Editing a nanobody against a PemK/MazF family toxin

The target is a bacterial type II toxin-antitoxin system PemK/MazF family toxin: MLQVRRGDIFNVNFGTRAGHEQEGLRPAIVVQSDFHCDLATLWVIPTSTRAHPDVDYHVPVTIQGQRALALIEQLTMIQRPRIKPENYLGHLTTEEMEEISDMMRIFGGLDPHYGLRF

The starting nanobody, numbered sequentially rather than by an antibody scheme: QVQLQESGGGLVQAGGSLRLSCAASGSDFSIFNYGWYRQAPGKQRELLASITTQGDTLYADSVKDRFTISRDNAKNTVYLQINSLKPEDTAVYYCNSRLFRLGKPTERYWGQGTQVTVSS

All structures and effects described here come from a structure prediction model, not from measurement, and real binding may differ.

What happens with R108K, which swaps one positive side chain for another in the binder's CDR3? R108 lies against the target's E86 and forms a salt bridge with it. The design is neither a better nor a poorer predicted binder, so the start remains the running best. Lysine still rests against E86, but the salt bridge is gone, as is the contact between the binder's F100 and the target's P27. That salt bridge apparently contributes little.

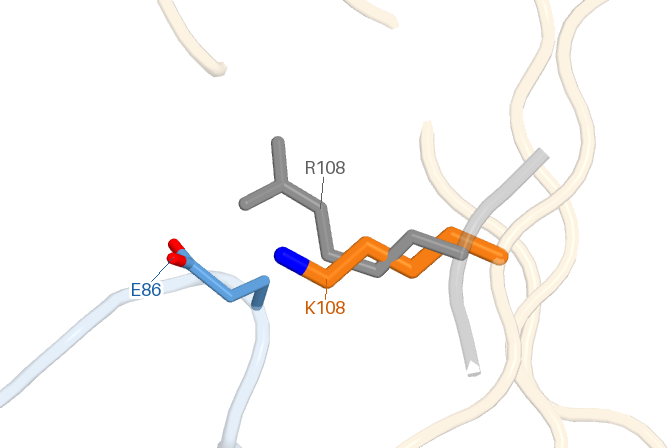
R108K beside the target's E86, with the old side chain in gray, the new one in orange and target residues in blue. Dashes in these pictures mark polar contacts in a single prediction; the discussion ignores those that don't recur across predictions.

Does it matter if a CDR3 glycine gains a side chain, as in G103D? G103 only grazes the target's L25. This design is a better predicted binder and becomes the running best. D103 hydrogen-bonds to the target's T49, and elsewhere the binder's D56 and R98 form new hydrogen bonds to the target's H91 and E86 backbone, respectively. A short carboxylate probably anchors the loop where glycine had no side chain to offer.

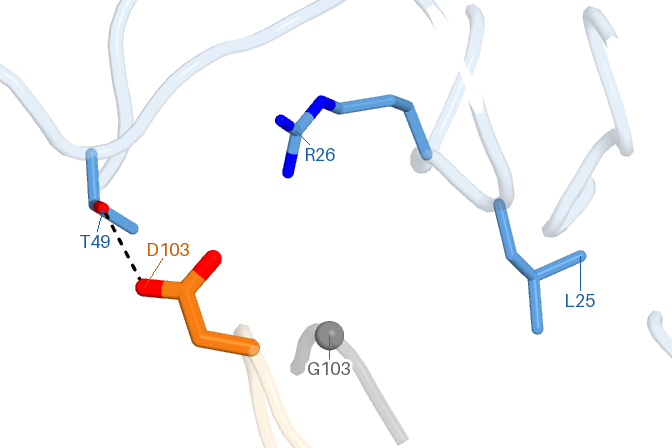
G103D with the target's L25, R26 and T49.

What about D56Y in CDR2? The binder's D56 sits against the target's Y88, G90 and H91 and hydrogen-bonds to H91. The result is a poorer predicted binder, and the aspartate stays. Tyrosine touches the same residues, with its hydrogen bond going to the H91 backbone. The contacts change too little to explain the loss, though a small, charged group may suit this spot better than a large ring.

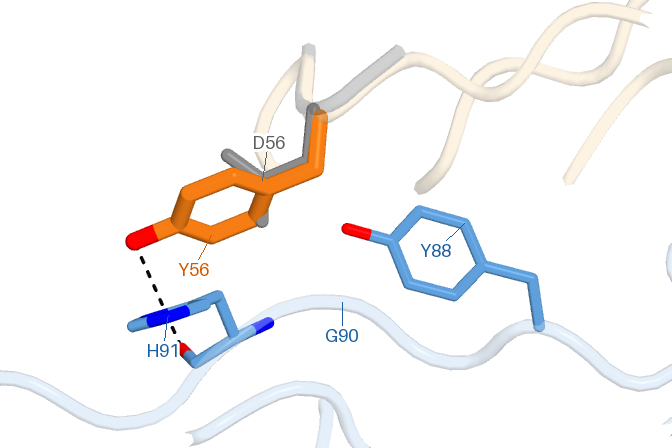
D56Y with the target's Y88, G90 and H91.

How does CDR3 respond to R98K, F100L, R101L and R108Y together? In the running best, R98 lies against the target's E86 and bonds to its backbone, F100 touches the target's N11, P27 and L89, R101 brushes Q66, and R108 now bonds to N87. The combination is a far poorer predicted binder and is dropped. The model cannot place it reliably on the target, so there are no new contacts to read. Losing the aromatic ring at 100 or the reach of arginine at 98 could be costly, but no edit can be blamed individually.

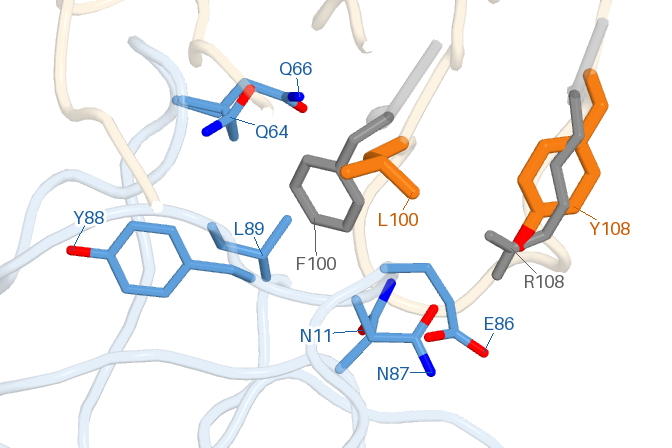
F100L and R108Y with the target's N11, Q64, Q66, E86, N87, Y88 and L89.

What does D103W do? Here the binder's aspartate, which hydrogen-bonds to the target's T49, gives way to the largest side chain. A far poorer predicted binder results, so D103 is kept. No dependable arrangement of the complex emerges. Since even glycine allowed one, the lost bond is unlikely to be the whole story, and the bulky indole probably does not fit.

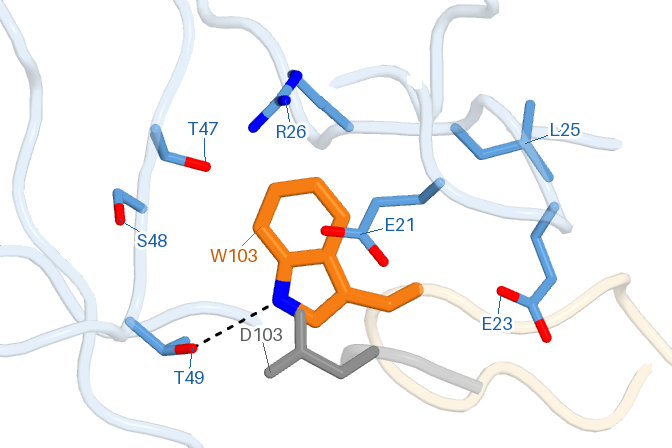
D103W with the target's E21, E23, L25, R26, T47, S48 and T49.

Will the model notice T53S, which removes a methyl group in CDR2? The binder's T53 has only a glancing contact with the target's Q64. As a predicted binder the design is about level with the running best, and the edit is not kept. Serine is just as far out on the margin, although the binder's Q54 now leans against Q64. The methyl group seems to have little work to do.

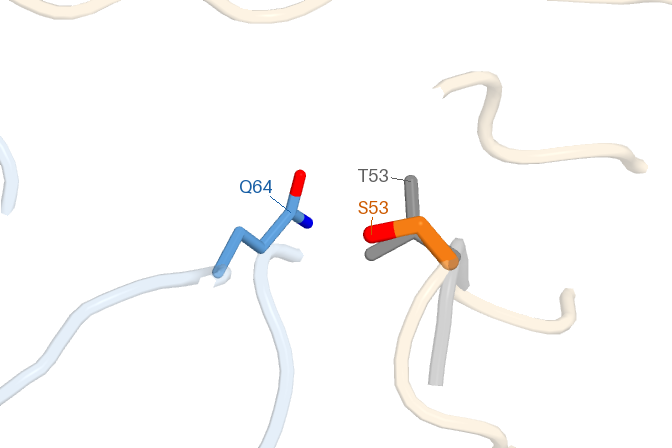
T53S with the target's Q64.

What comes of combining T52L and L58R in CDR2 with R101I and K104R in CDR3? T52 rests on the target's Y88 and L89, and L58 on its L2, F10, P85 and Y88. R101 skims the target's Q66, while K104 makes no lasting contact. Together they give a better predicted binder, and all four edits pass into the new running best.

L52 keeps to Y88 and L89. R58 stays against Y88 but trades its other nonpolar contacts for a salt bridge with the target's D8 and a hydrogen bond to the Q3 backbone. I101 and R104 remain peripheral. Elsewhere, the binder's L47 reaches the target's E86 and F100 reaches I63, while D56 leaves G90 and H91 and bonds to Y88. Arginine's long stem and charged tip seem well matched to an aromatic ring with an acid nearby, and leucine may cover L89 better than threonine, but the credit belongs to the group.

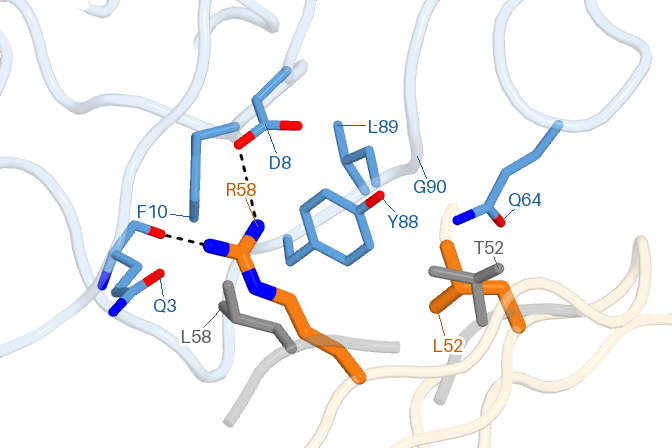
L58R and T52L with the target's Q3, D8, F10, Q64, Y88, L89 and G90.

How does D56Y fare in these new surroundings? The binder's D56 now lies against the target's Y88 and hydrogen-bonds to it. Once again tyrosine makes a poorer predicted binder and is set aside. It touches G90 and H91 and bonds to the H91 backbone, but lets go of Y88. In both settings, the compact aspartate seems to make a more useful polar contact than the ring can.

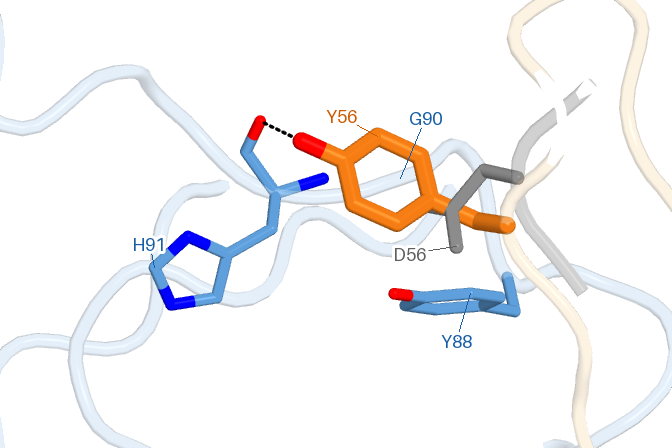
D56Y with the target's Y88, G90 and H91.

What if CDR3 takes L102N, a polar side chain of similar size? The binder's L102 nestles against the target's P27, T49 and Q66, and its backbone hydrogen-bonds to Q66. This is a far poorer predicted binder, and leucine stays. The model finds no convincing way to dock the design. Asparagine could in principle make the same backbone bond, so the likely loss is the nonpolar surface: an amide is costly to bury against a proline ring.

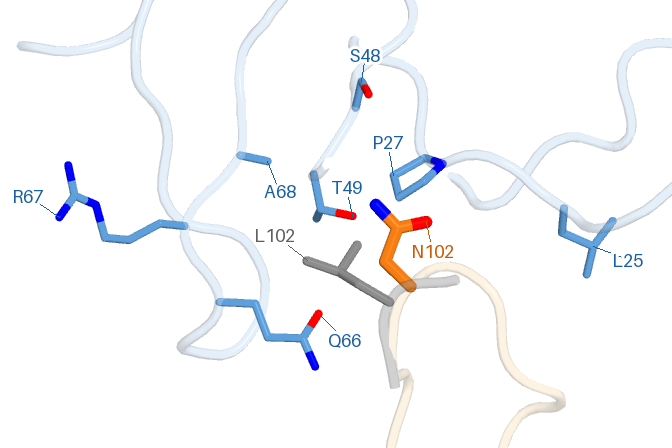
L102N with the target's L25, P27, S48, T49, Q66, R67 and A68.

Can the target tell isomers apart, as in L52I? The binder's L52 touches the target's Y88 and L89. Isoleucine gives a poorer predicted binder and is not adopted. It keeps Y88 but loses L89. Farther away, the binder's D103 loses a salt bridge it had formed with the target's R26, and R108 loses its bond to N87. Isoleucine branches closer to the backbone than leucine, but so does the original threonine, which did touch L89. The cause is therefore probably overall fit rather than branching alone.

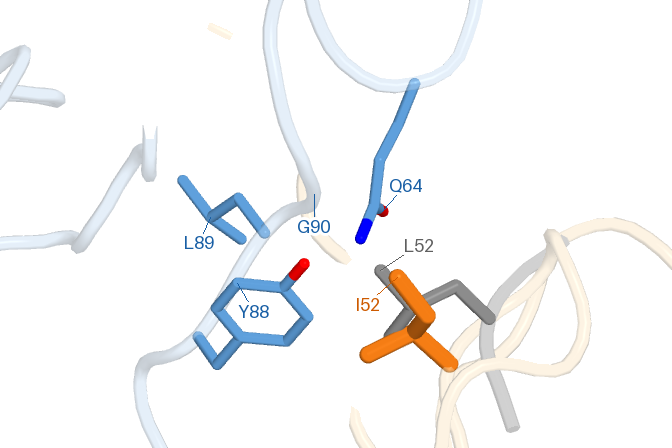
L52I with the target's Q64, Y88, L89 and G90.

Where do L52Y, I101T, L102K and R108Q lead when made at once? L52 covers the target's Y88 and L89, I101 just reaches Q66, L102 sits among P27, T49 and Q66, and R108 bonds to N87. They yield a far poorer predicted binder, and none is retained. Its position on the target is left uncertain. A charge at 102 is a plausible culprit, given how asparagine fared, but tyrosine may also crowd position 52, and this design cannot separate the effects.

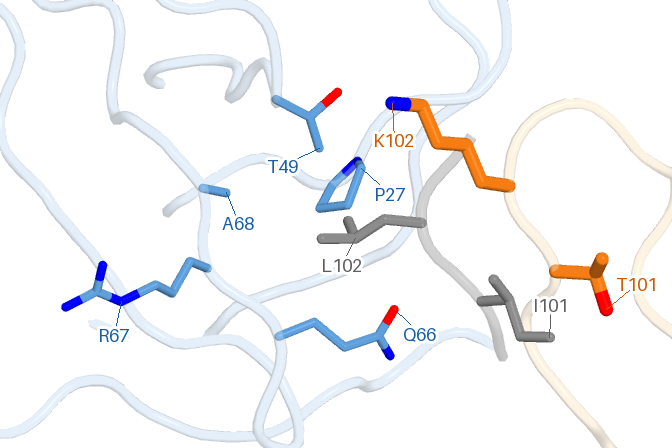
L102K and I101T, overlaid on the running best's pose, with the target's P27, T49, Q66, R67 and A68.

What is the effect of F100S on its own? The binder's F100 now spans the target's P27, I63 and L89, with a backbone hydrogen bond to Q66. With serine, the design is a far poorer predicted binder, so phenylalanine remains. The modelled complex is too uncertain to supply contacts. A small hydroxyl side chain presumably leaves bare the hydrophobic patch that the ring covered.

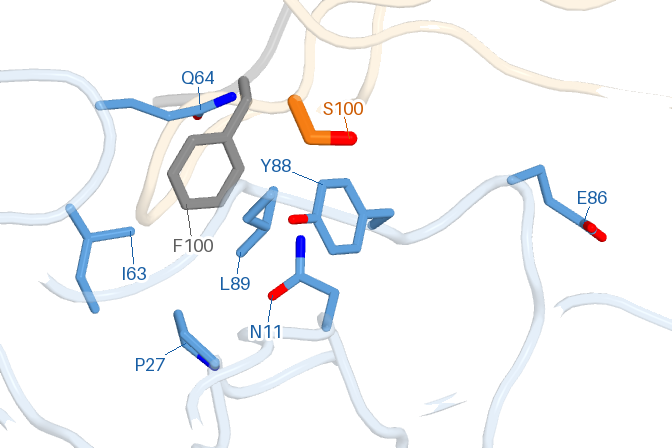
F100S with the target's N11, P27, I63, Q64, E86, Y88 and L89.

And R58T, R98K, D103V and R108M as a set? R58 engages the target's Q3, D8 and Y88, while R98 at this stage only grazes E86. D103 pairs with the target's R26 and bonds to T49, and R108 bonds to N87. The set makes a far poorer predicted binder and is discarded. Again, no trustworthy complex appears. Threonine and valine cannot form the salt bridges of R58 and D103, which may explain the fall, though the share of each edit is unknown.

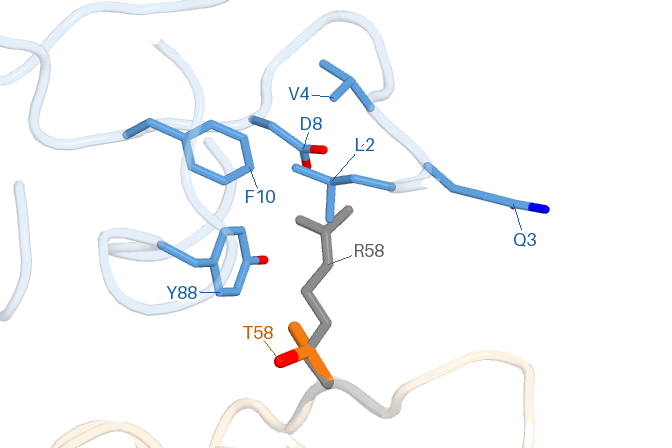
R58T, overlaid on the running best's pose, with the target's L2, Q3, V4, D8, F10 and Y88.

How does CDR1 take to N33R? The binder's N33 hydrogen-bonds to the target's Q64. Arginine produces a far poorer predicted binder, and the running best is unchanged. The model no longer settles on a binding position. Arginine can donate hydrogen bonds too, but it is probably too long, or its charge too hard to bury, where a short amide fits.

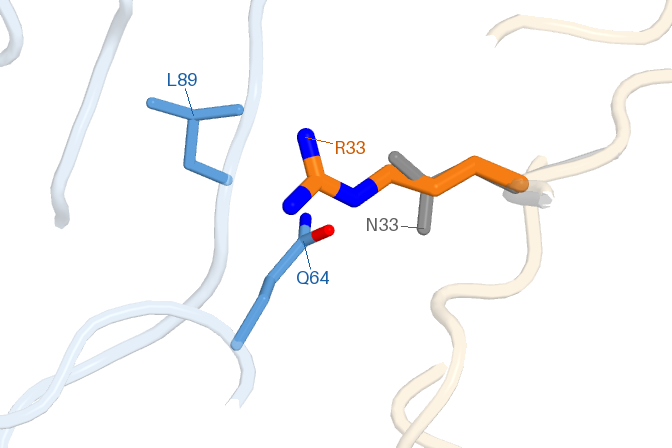
N33R, overlaid on the running best's pose, with the target's Q64 and L89.

What follows from reversing a CDR3 charge with R108D? The binder's R108 hydrogen-bonds to the target's N87. The design is a better predicted binder and takes over as the running best. D108 itself has no persistent contact with the target, but the binder's R98 now lies firmly against E86 and bonds to N87. Perhaps the two arginines were competing for the same spot, and an acid at 108 frees or steadies R98. That would also fit the neutral result with lysine, which kept the positive charge.

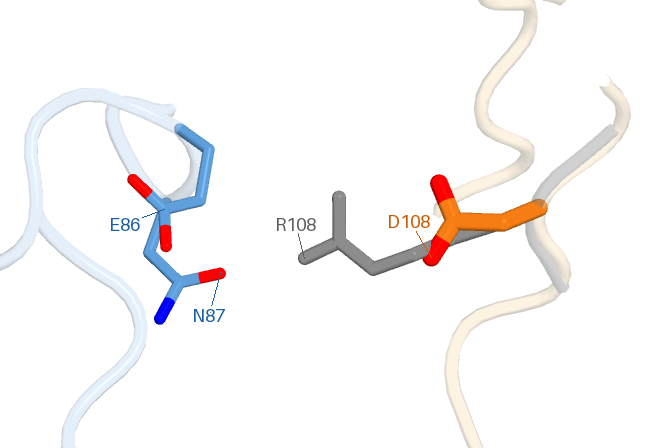
R108D with the target's E86 and N87.

What then of R98Y? In CDR3, R98 rests on the target's E86 and hydrogen-bonds to its backbone and to N87. The outcome is a far poorer predicted binder, so arginine stays. Tyrosine merely brushes E86, and the hydrogen bonds vanish. A rigid, neutral ring apparently cannot replace a flexible, positive hydrogen-bond donor beside this acidic loop.

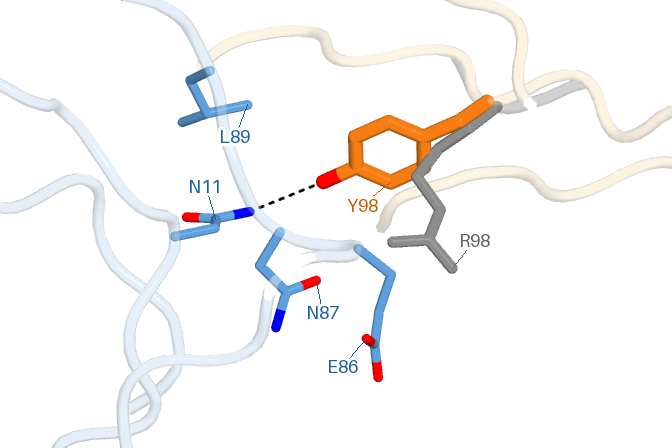
R98Y with the target's N11, E86, N87 and L89.

The best design overall carries T52L, L58R, R101I, G103D, K104R and R108D. It is a far better predicted binder than the start, and the model is confident of its interface. Its sequence is: QVQLQESGGGLVQAGGSLRLSCAASGSDFSIFNYGWYRQAPGKQRELLASILTQGDTRYADSVKDRFTISRDNAKNTVYLQINSLKPEDTAVYYCNSRLFILDRPTEDYWGQGTQVTVSS

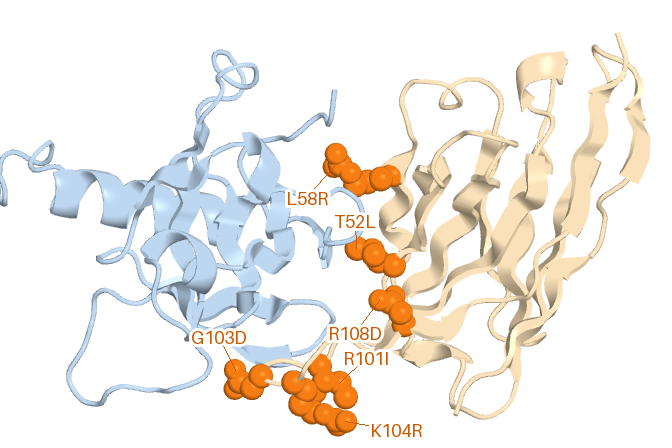
The final complex, with the target in pale blue, the binder in pale orange and side chains that differ from the start as orange spheres.

So what does this target want from a binder? The predictions favor a hydrophobic center, with the binder's F100 over the target's P27, I63 and L89, L102 against P27, T49 and Q66, and L52 on Y88 and L89. The framework's L47 adds contact with the target's P85 and E86. Around this center they favor short polar side chains on the binder: N33 for the target's Q64, D56 for Y88 and D103 for T49. Arginine is favored at binder position 98, beside the target's E86 and N87. It also looks suitable at 58, facing D8, although it arrived there with other edits.

Binder positions 53, 101 and 104 make little contact, and 108 is predicted to do best as an aspartate that leaves the target to R98. The predictions argue against small or polar replacements for the binder's F100 and L102, bulky residues at 33, 56 and 103, isoleucine at 52 and tyrosine at 98.